Editing a nanobody against the toxin RelE

The target is the bacterial addiction module toxin RelE.

Target sequence: MYQIFRTTSFKKDYKKLSQKNKNILKELIIKLANNETLEEKYKDHKLIGDYLGCRECHVKPDLLLIYRIDNQVLELALVRIGNHSDLF

Starting nanobody sequence: DVQLVESGGGLVQPGGSLRLSCAASGRTFIGAEMGWFRQAPGKEREFIGAINWNTGSTYYALSEKGRFTISRDNSKNTLYLQMNSLRPEDTAVYYCAAAIVGFQDESDVDYWGQGTLVTVSS

Computed backbone of the complex, before any changes:
Amino acid sequence: MYQIFRTTSFKKDYKKLSQKNKNILKELIIKLANNETLEEKYKDHKLIGDYLGCRECHVKPDLLLIYRIDNQVLELALVRIGNHSDLF
Amino acid sequence: DVQLVESGGGLVQPGGSLRLSCAASGRTFIGAEMGWFRQAPGKEREFIGAINWNTGSTYYALSEKGRFTISRDNSKNTLYLQMNSLRPEDTAVYYCAAAIVGFQDESDVDYWGQGTLVTVSS
Repeated sequence: MYQIFRTTSFKKDYKKLSQKNKNILKELIIKLANNETLEEKYKDHKLIGDYLGCRECHVKPDLLLIYRIDNQVLELALVRIGNHSDLF
Repeated sequence: DVQLVESGGGLVQPGGSLRLSCAASGRTFIGAEMGWFRQAPGKEREFIGAINWNTGSTYYALSEKGRFTISRDNSKNTLYLQMNSLRPEDTAVYYCAAAIVGFQDESDVDYWGQGTLVTVSS
């Protein structure tokens, strides 16, 4: 089980989301915090470059979660949430 | 799913102290933040304060004057509210709350407790 940490950037990103998108994201966050295997539709993968050490998954086709897992301290860090153009 | 159960409410004299507990059960994950709200008779529910579950860092509503302290025990999945120097205006139903991603307002609360009544009276 992972404890949630939120970056300052994530807090700002999250505030902009519609309630519908917040609800969809929360379902995914619960799965990640419980270390559940994600379904293929989430297209979960590692990132490189500016987000080295992070992963990305598709909350929905146009809504991306950037996150990091630290297994030494059992932390799920929520780094960013938004569409591709806003995050890259 | 997650259930929140408050306890420790009751009748207390002005100037007294009371410690509320909120036990979280169901899933082991409870969220990024937990916190306390209260609702006095005829008033809107108001935020008291919250704790980051991972770090233990707390913050309080601007109106709070330092009489209340929030803490937690991760091993018991329990949130606490220590209330000191209680006054009749503290009479309210006190609610435990949890937010998967954290609070910015009541609309971000994902789980509510049933509430526990605190009455401050002679």

All structures and binding effects described here are computed predictions, not experimental measurements.

Trial 1. What does Asn54Gln do in the nanobody's CDR2 loop, where the asparagine rests against target Gln3 and hydrogen-bonds to target Glu75? Result: The design ranks about level with the start, which remains the best design so far. The longer glutamine keeps the packing but loses the hydrogen bond, suggesting that this bond matters little.

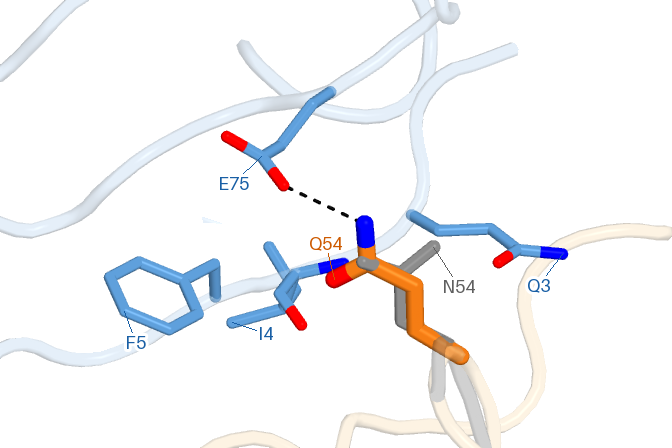
Asn54Gln near target Gln3 and Glu75, with the old side chain in gray, the new one in orange and target residues in blue. The close-ups each come from a single predicted structure, whose polar contacts are dashed; a bond that most other predictions lack is treated as absent in the text.

Trial 2. In CDR3, Ile100 meets target Ile29 and Ile30, while Gly102 grazes target Arg6. Between them, Val101 lies against target Phe10 and Tyr14 and hydrogen-bonds through its backbone to target Arg6. How does Ile100Val + Val101Ile + Gly102Thr fare? Result: It ranks lower and is dropped. No reliable binding arrangement emerges, so contacts cannot explain the loss.

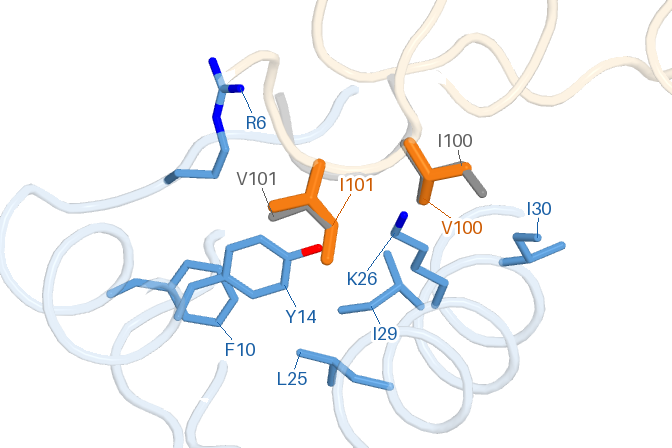
Val101Ile and Ile100Val near target Phe10, Tyr14, Ile29 and Ile30.

Trial 3. What about Phe29Gly + Glu33Tyr + Ile100Val? In CDR1, Phe29 touches target Ile4 and Ala33, and Glu33 forms a salt bridge with target Arg6. Binder Ile100 contacts target Ile29 and Ile30. Result: Predicted affinity falls, and the edits are discarded. The nanobody's placement becomes uncertain, plausibly because it gives up hydrophobic surface and a charge pair at once.

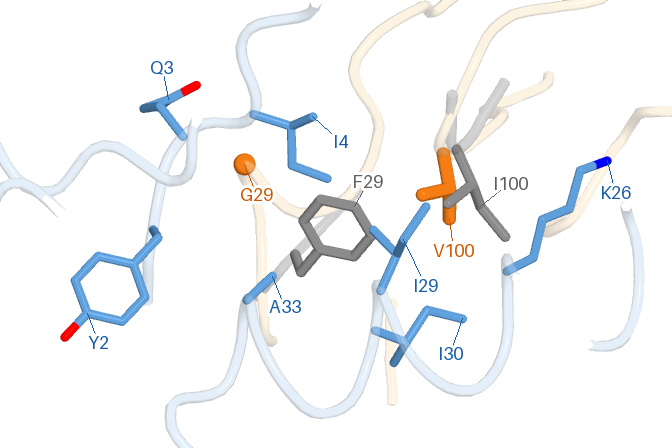
Ile100Val and Phe29Gly near target Ile4, Ile29, Ile30 and Ala33.

Trial 4. What happens when Val101Thr alone alters the side chain facing target Phe10 and Tyr14? Result: The edit is predicted to be harmful and is not kept. The modelled complex is unreliable, but threonine has nearly valine's shape, so the likely problem is a hydroxyl group in a nonpolar spot.

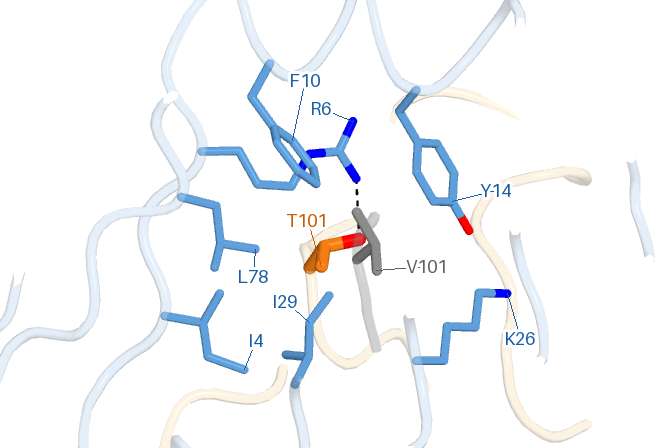
Val101Thr among target Phe10, Tyr14, Ile29 and Leu78.

Trial 5. Binder Phe29 touches target Ile4 and Ala33, binder Ala32 meets that same isoleucine, and Asn52 in CDR2 has no lasting partner. What comes of Phe29Tyr + Ala32Thr + Asn52Asp? Result: It ranks higher and becomes the best design so far. Tyr29 additionally reaches target Met1, Thr32 hydrogen-bonds to target Arg6, and Asp52 forms salt bridges with target Arg6 and Lys11. Binder Asn54 also gains hydrogen bonds to target Gln3 and the backbone of target Ile4. Complementing the positive patch probably helps, though no single edit can take the credit.

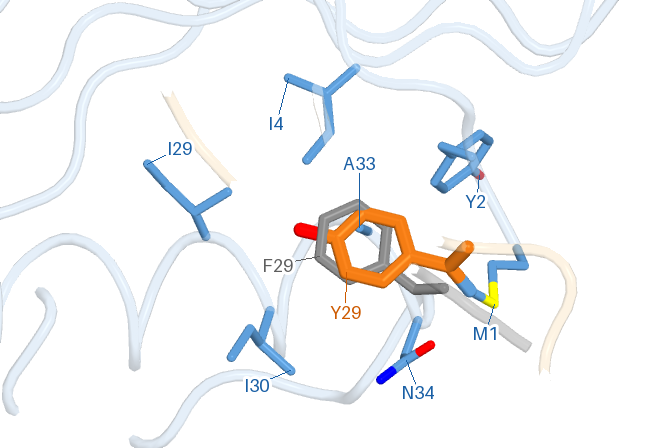
Phe29Tyr beside target Met1, Ile4, Ala33 and Asn34.

Trial 6. How does the design respond to Asp52Trp + Val101Gln + Asp108Gln? Asp52 pairs with target Arg6 and Lys11, Val101 faces target Phe10 and Tyr14, and Asp108 in CDR3 pairs with target Lys22. Result: Predicted affinity falls sharply, and the edits are rejected. There is no dependable structure to inspect, but removing salt bridges while making a hydrophobic contact polar is a plausible cause.

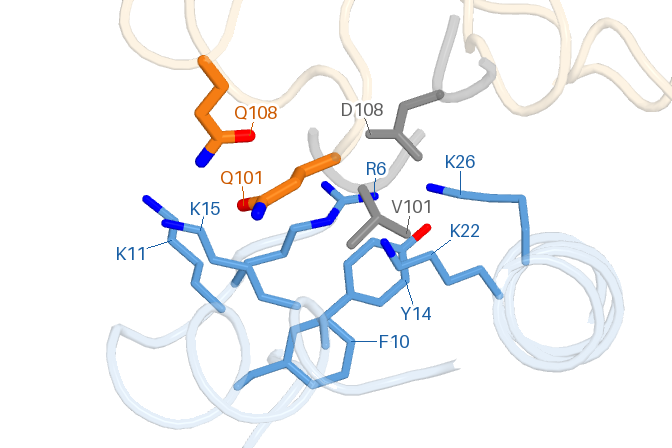
Val101Gln and Asp108Gln near target Phe10, Tyr14, Lys22 and Lys26.

Trial 7. What does Val101Leu do to the contact with target Phe10 and Tyr14? Result: Predicted affinity rises, and the edit is carried forward. Leucine keeps both aromatic contacts and the backbone hydrogen bond to target Arg6, and also reaches target Leu25, Lys26 and Ile29. The longer nonpolar side chain seems to fill the space between these helical residues more completely.

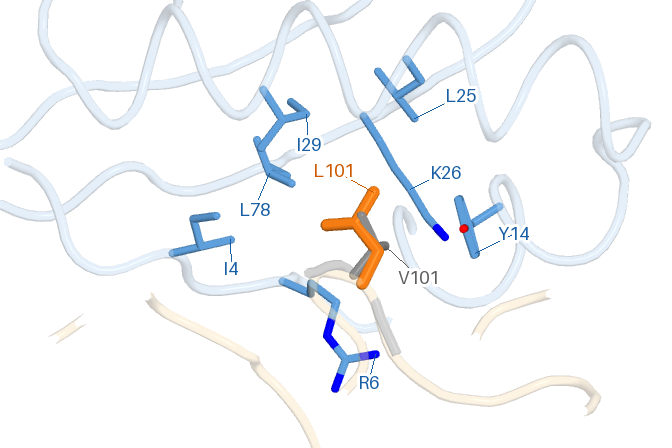
Val101Leu among target Tyr14, Leu25, Lys26 and Ile29.

Trial 8. Gly31 in CDR1 only brushes target Gln3. Does Gly31Ile make a difference? Result: The design ranks higher and is now the best design so far. The isoleucine itself finds no consistent partner. Elsewhere, binder Tyr29 gains a hydrogen bond to target Asn34, binder Ile100 meets target Lys26, and binder Asn54 loses its recent hydrogen bonds. The benefit may be indirect, since replacing glycine restricts a loop's shape.

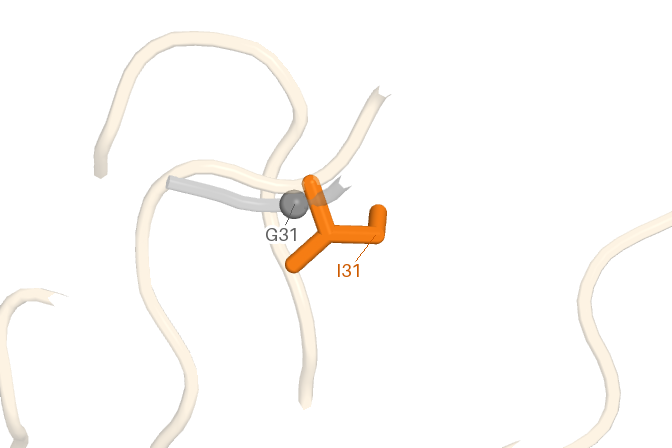
Gly31Ile, with no target residue near enough to be drawn.

Trial 9. What follows from Tyr29Phe + Thr32Pro + Gln104Arg? Tyr29 hydrogen-bonds to target Asn34, Thr32 does so to target Arg6, and Gln104 in CDR3 leans on target Lys15. Result: The combination is predicted to be very harmful and is dropped. Both hydrogen bonds disappear along with the hydroxyl groups, and Arg104 puts a positive charge beside the target lysine. Any of these changes could contribute.

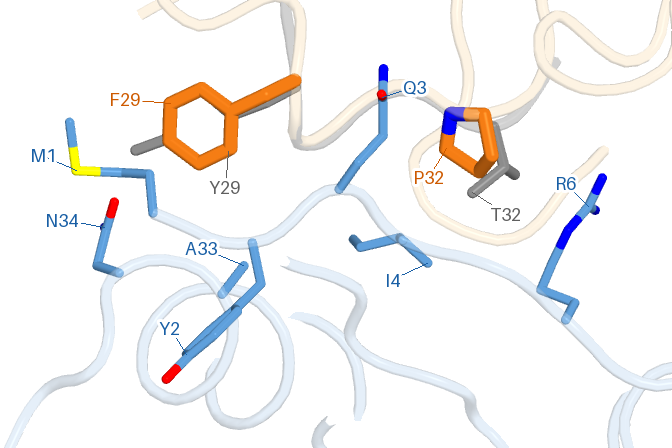
Tyr29Phe and Thr32Pro near target Met1, Ile4, Arg6 and Asn34.

Trial 10. Asp110 in CDR3 lies against target Lys26 and forms a salt bridge with it. What is the effect of Asp110Val? Result: Predicted affinity falls steeply, so aspartate stays. Valine hardly reaches the lysine, and a new hydrogen bond from binder Gln104 to target Lys22 does not compensate. This lone edit suggests that the charge pair is important.

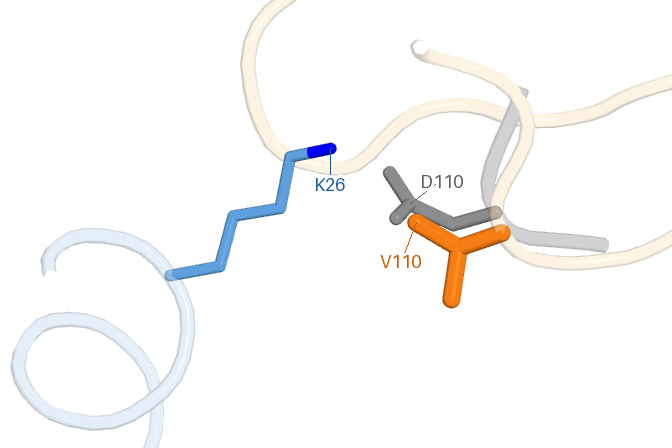
Asp110Val beside target Lys26.

Trial 11. What if Gln104Asn shortens the side chain resting on target Lys15? Result: The edit is predicted to be harmless but no real gain, and the best design so far is unchanged. Asparagine only skims the lysine, implying that close packing here adds little.

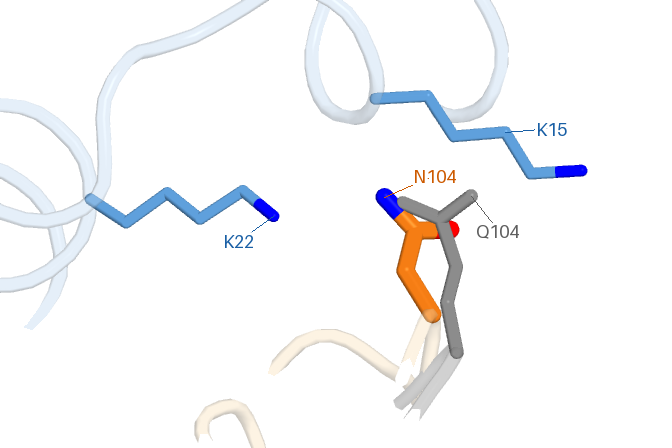
Gln104Asn near target Lys15 and Lys22.

Trial 12. Where does Arg27Asn + Leu101Ile + Gly102Trp land? Arg27 in CDR1 grazes target Ile30 and Asn34, and Gly102 grazes target Arg6 and Tyr14. Leu101 nestles among target Phe10, Tyr14, Leu25, Lys26 and Ile29. Result: It ranks lower and is set aside. Trp102 gains contact with target Lys11 and Lys15, but binder Asp52 loses its bridge to that Lys11, Ile101 misses target Leu25, and Asn27 has no regular partner. The tryptophan may disrupt more than it adds, though its effect is not isolated.

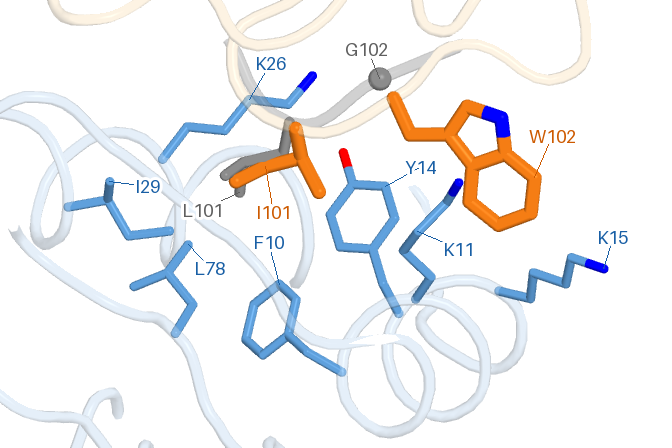
Leu101Ile and Gly102Trp near target Phe10, Lys11, Tyr14 and Lys15.

Trial 13. Binder Tyr29 contacts target Met1, Tyr2, Ala33 and Asn34. In CDR3, Gly102 lightly touches target Arg6 and Tyr14, and Asp108 pairs with target Lys22. How does Tyr29Asn + Gly102Ala + Asp108Thr compare? Result: Predicted affinity falls, and none of the edits is kept. Asn29 hydrogen-bonds to the target backbone and Ala102 meets target Tyr14, but these gains apparently fail to offset the lost aromatic packing and salt bridge.

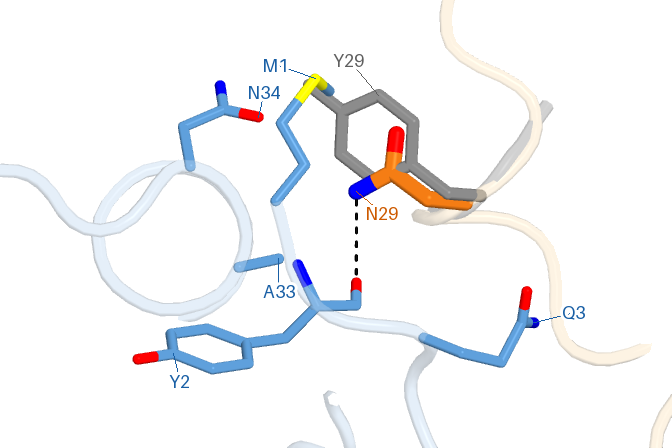
Tyr29Asn near target Met1, Tyr2, Ala33 and Asn34.

Trial 14. What does Thr28Leu + Asn54Val + Phe103Ile bring? Thr28 in CDR1 and Phe103 in CDR3 make no persistent target contact, while Asn54 skims target Gln3, Ile4 and Phe5. Result: The design ranks higher, and all three edits join the best design so far. The new residues engage the target no more than the old ones. Binder Ser107 gains packing against target Gln19, while binder Ile30 loses touch with target Ile30. These contacts do not clearly explain the gain.

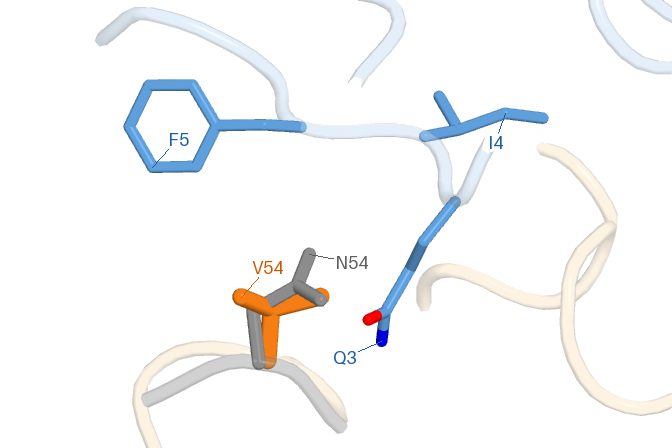
Asn54Val beside target Gln3, Ile4 and Phe5.

Trial 15. In CDR3, Leu101 now touches target Phe10, Tyr14, Leu25 and Lys26, Gln104 meets target Lys15, and Asp110 pairs with target Lys26. What happens with Leu101Ser + Gln104Tyr + Asp110Gln? Result: It ranks far lower and is discarded. The nanobody cannot be placed with confidence, probably because a hydrophobic anchor and a salt bridge go together.

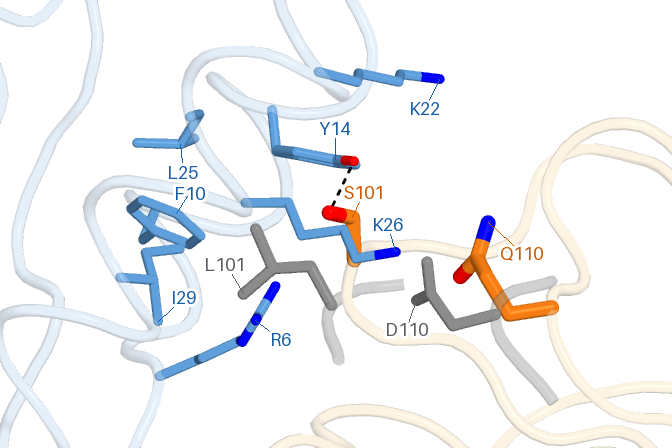
Leu101Ser and Asp110Gln near target Phe10, Tyr14, Leu25 and Lys26.

Trial 16. How does Thr32Asn fare, given that the threonine sits against target Ile4 and Arg6 and hydrogen-bonds to the latter? Result: The edit is predicted to be strongly harmful, so threonine stays. Asparagine touches the same residues but bonds to the arginine through its backbone instead, and binder Leu101 loses contact with target Lys26. Threonine's hydroxyl and branched shape may fit this spot particularly well.

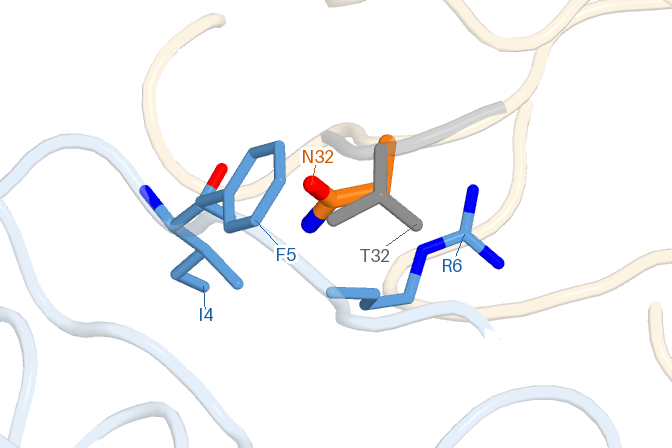
Thr32Asn beside target Ile4, Phe5 and Arg6.

Trial 17. What does Leu101His do where leucine meets target Phe10, Tyr14, Leu25 and Lys26? Result: Predicted affinity falls a long way, and leucine is retained. No trustworthy arrangement is found. Despite the aromatic neighbours, a rigid, polar ring seems poorly suited to this largely nonpolar site.

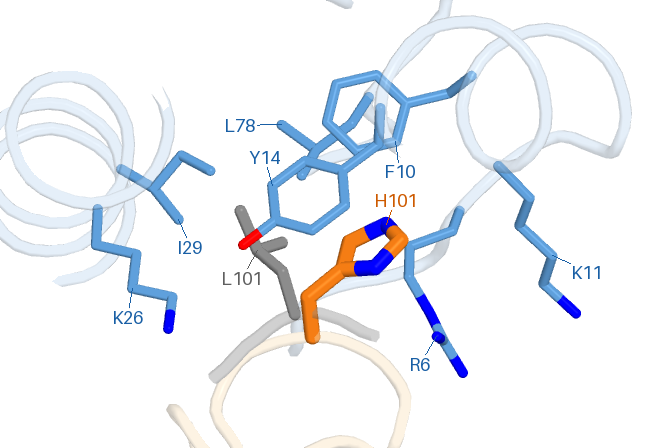
Leu101His among target Phe10, Tyr14, Lys26 and Ile29.

Trial 18. Thr55 in CDR2 brushes target Phe5. In CDR3, Leu101 occupies the site around target Phe10, Tyr14 and Leu25, and Asp110 pairs with target Lys26. What comes of Thr55Trp + Leu101Met + Asp110Ser? Result: The design ranks much lower and is dropped. Trp55 settles against target Phe5, and Met101 reaches target Ile29 and Leu78 while missing target Leu25. Ser110 loses the salt bridge, a likely contributor given trial 10.

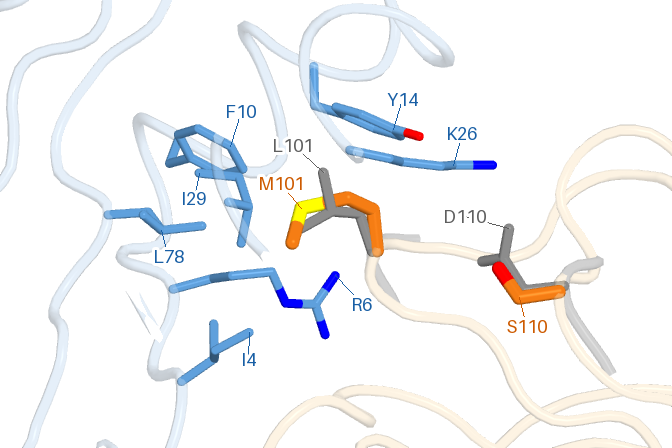
Leu101Met and Asp110Ser near target Phe10, Tyr14, Lys26 and Leu78.

The best design overall comes from trial 14 and carries Thr28Leu + Phe29Tyr + Gly31Ile + Ala32Thr + Asn52Asp + Asn54Val + Val101Leu + Phe103Ile. It ranks far higher than the start, and its interface is predicted with confidence.

Final nanobody sequence: DVQLVESGGGLVQPGGSLRLSCAASGRLYIITEMGWFRQAPGKEREFIGAIDWVTGSTYYALSEKGRFTISRDNSKNTLYLQMNSLRPEDTAVYYCAAAILGIQDESDVDYWGQGTLVTVSS

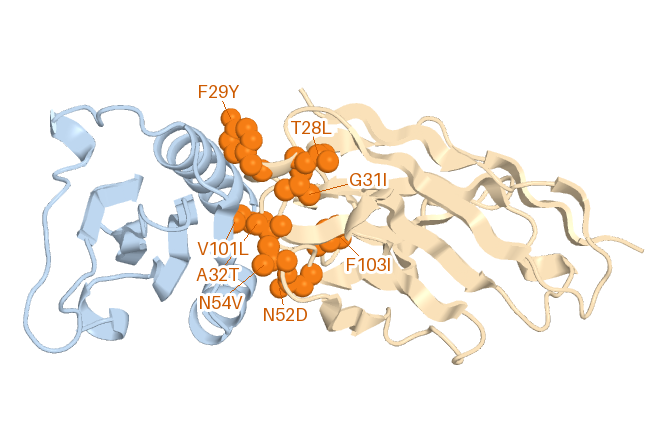
The whole final complex, with RelE in pale blue, the nanobody in pale orange and side chains that differ from the start as orange spheres.

What does RelE want from a binder? The predictions favor a hydrophobic anchor supported by acidic side chains. Leucine is the best residue tried at binder position 101, against target Phe10, Tyr14, Leu25 and Lys26, with binder Ile100 packing alongside. Among the binder's acids, Asp110 pairs with target Lys26, Asp108 with target Lys22, Glu33 with target Arg6, and Asp52 with target Arg6 and Lys11. The evidence is clearest for Asp110, the only one edited alone.

In CDR1, the predictions favor threonine at 32, hydrogen-bonding to target Arg6, and isoleucine over glycine at 31, apparently for indirect reasons. Tyrosine at binder position 29, reaching target Met1, Ala33 and Asn34, also looks useful, though it is only tested in combinations. Binder positions 54 and 104 tolerate conservative swaps. The predictions argue against polar residues at binder position 101, asparagine at 32 and removal of the interface acids, and more tentatively against placing a positive charge beside target Lys15.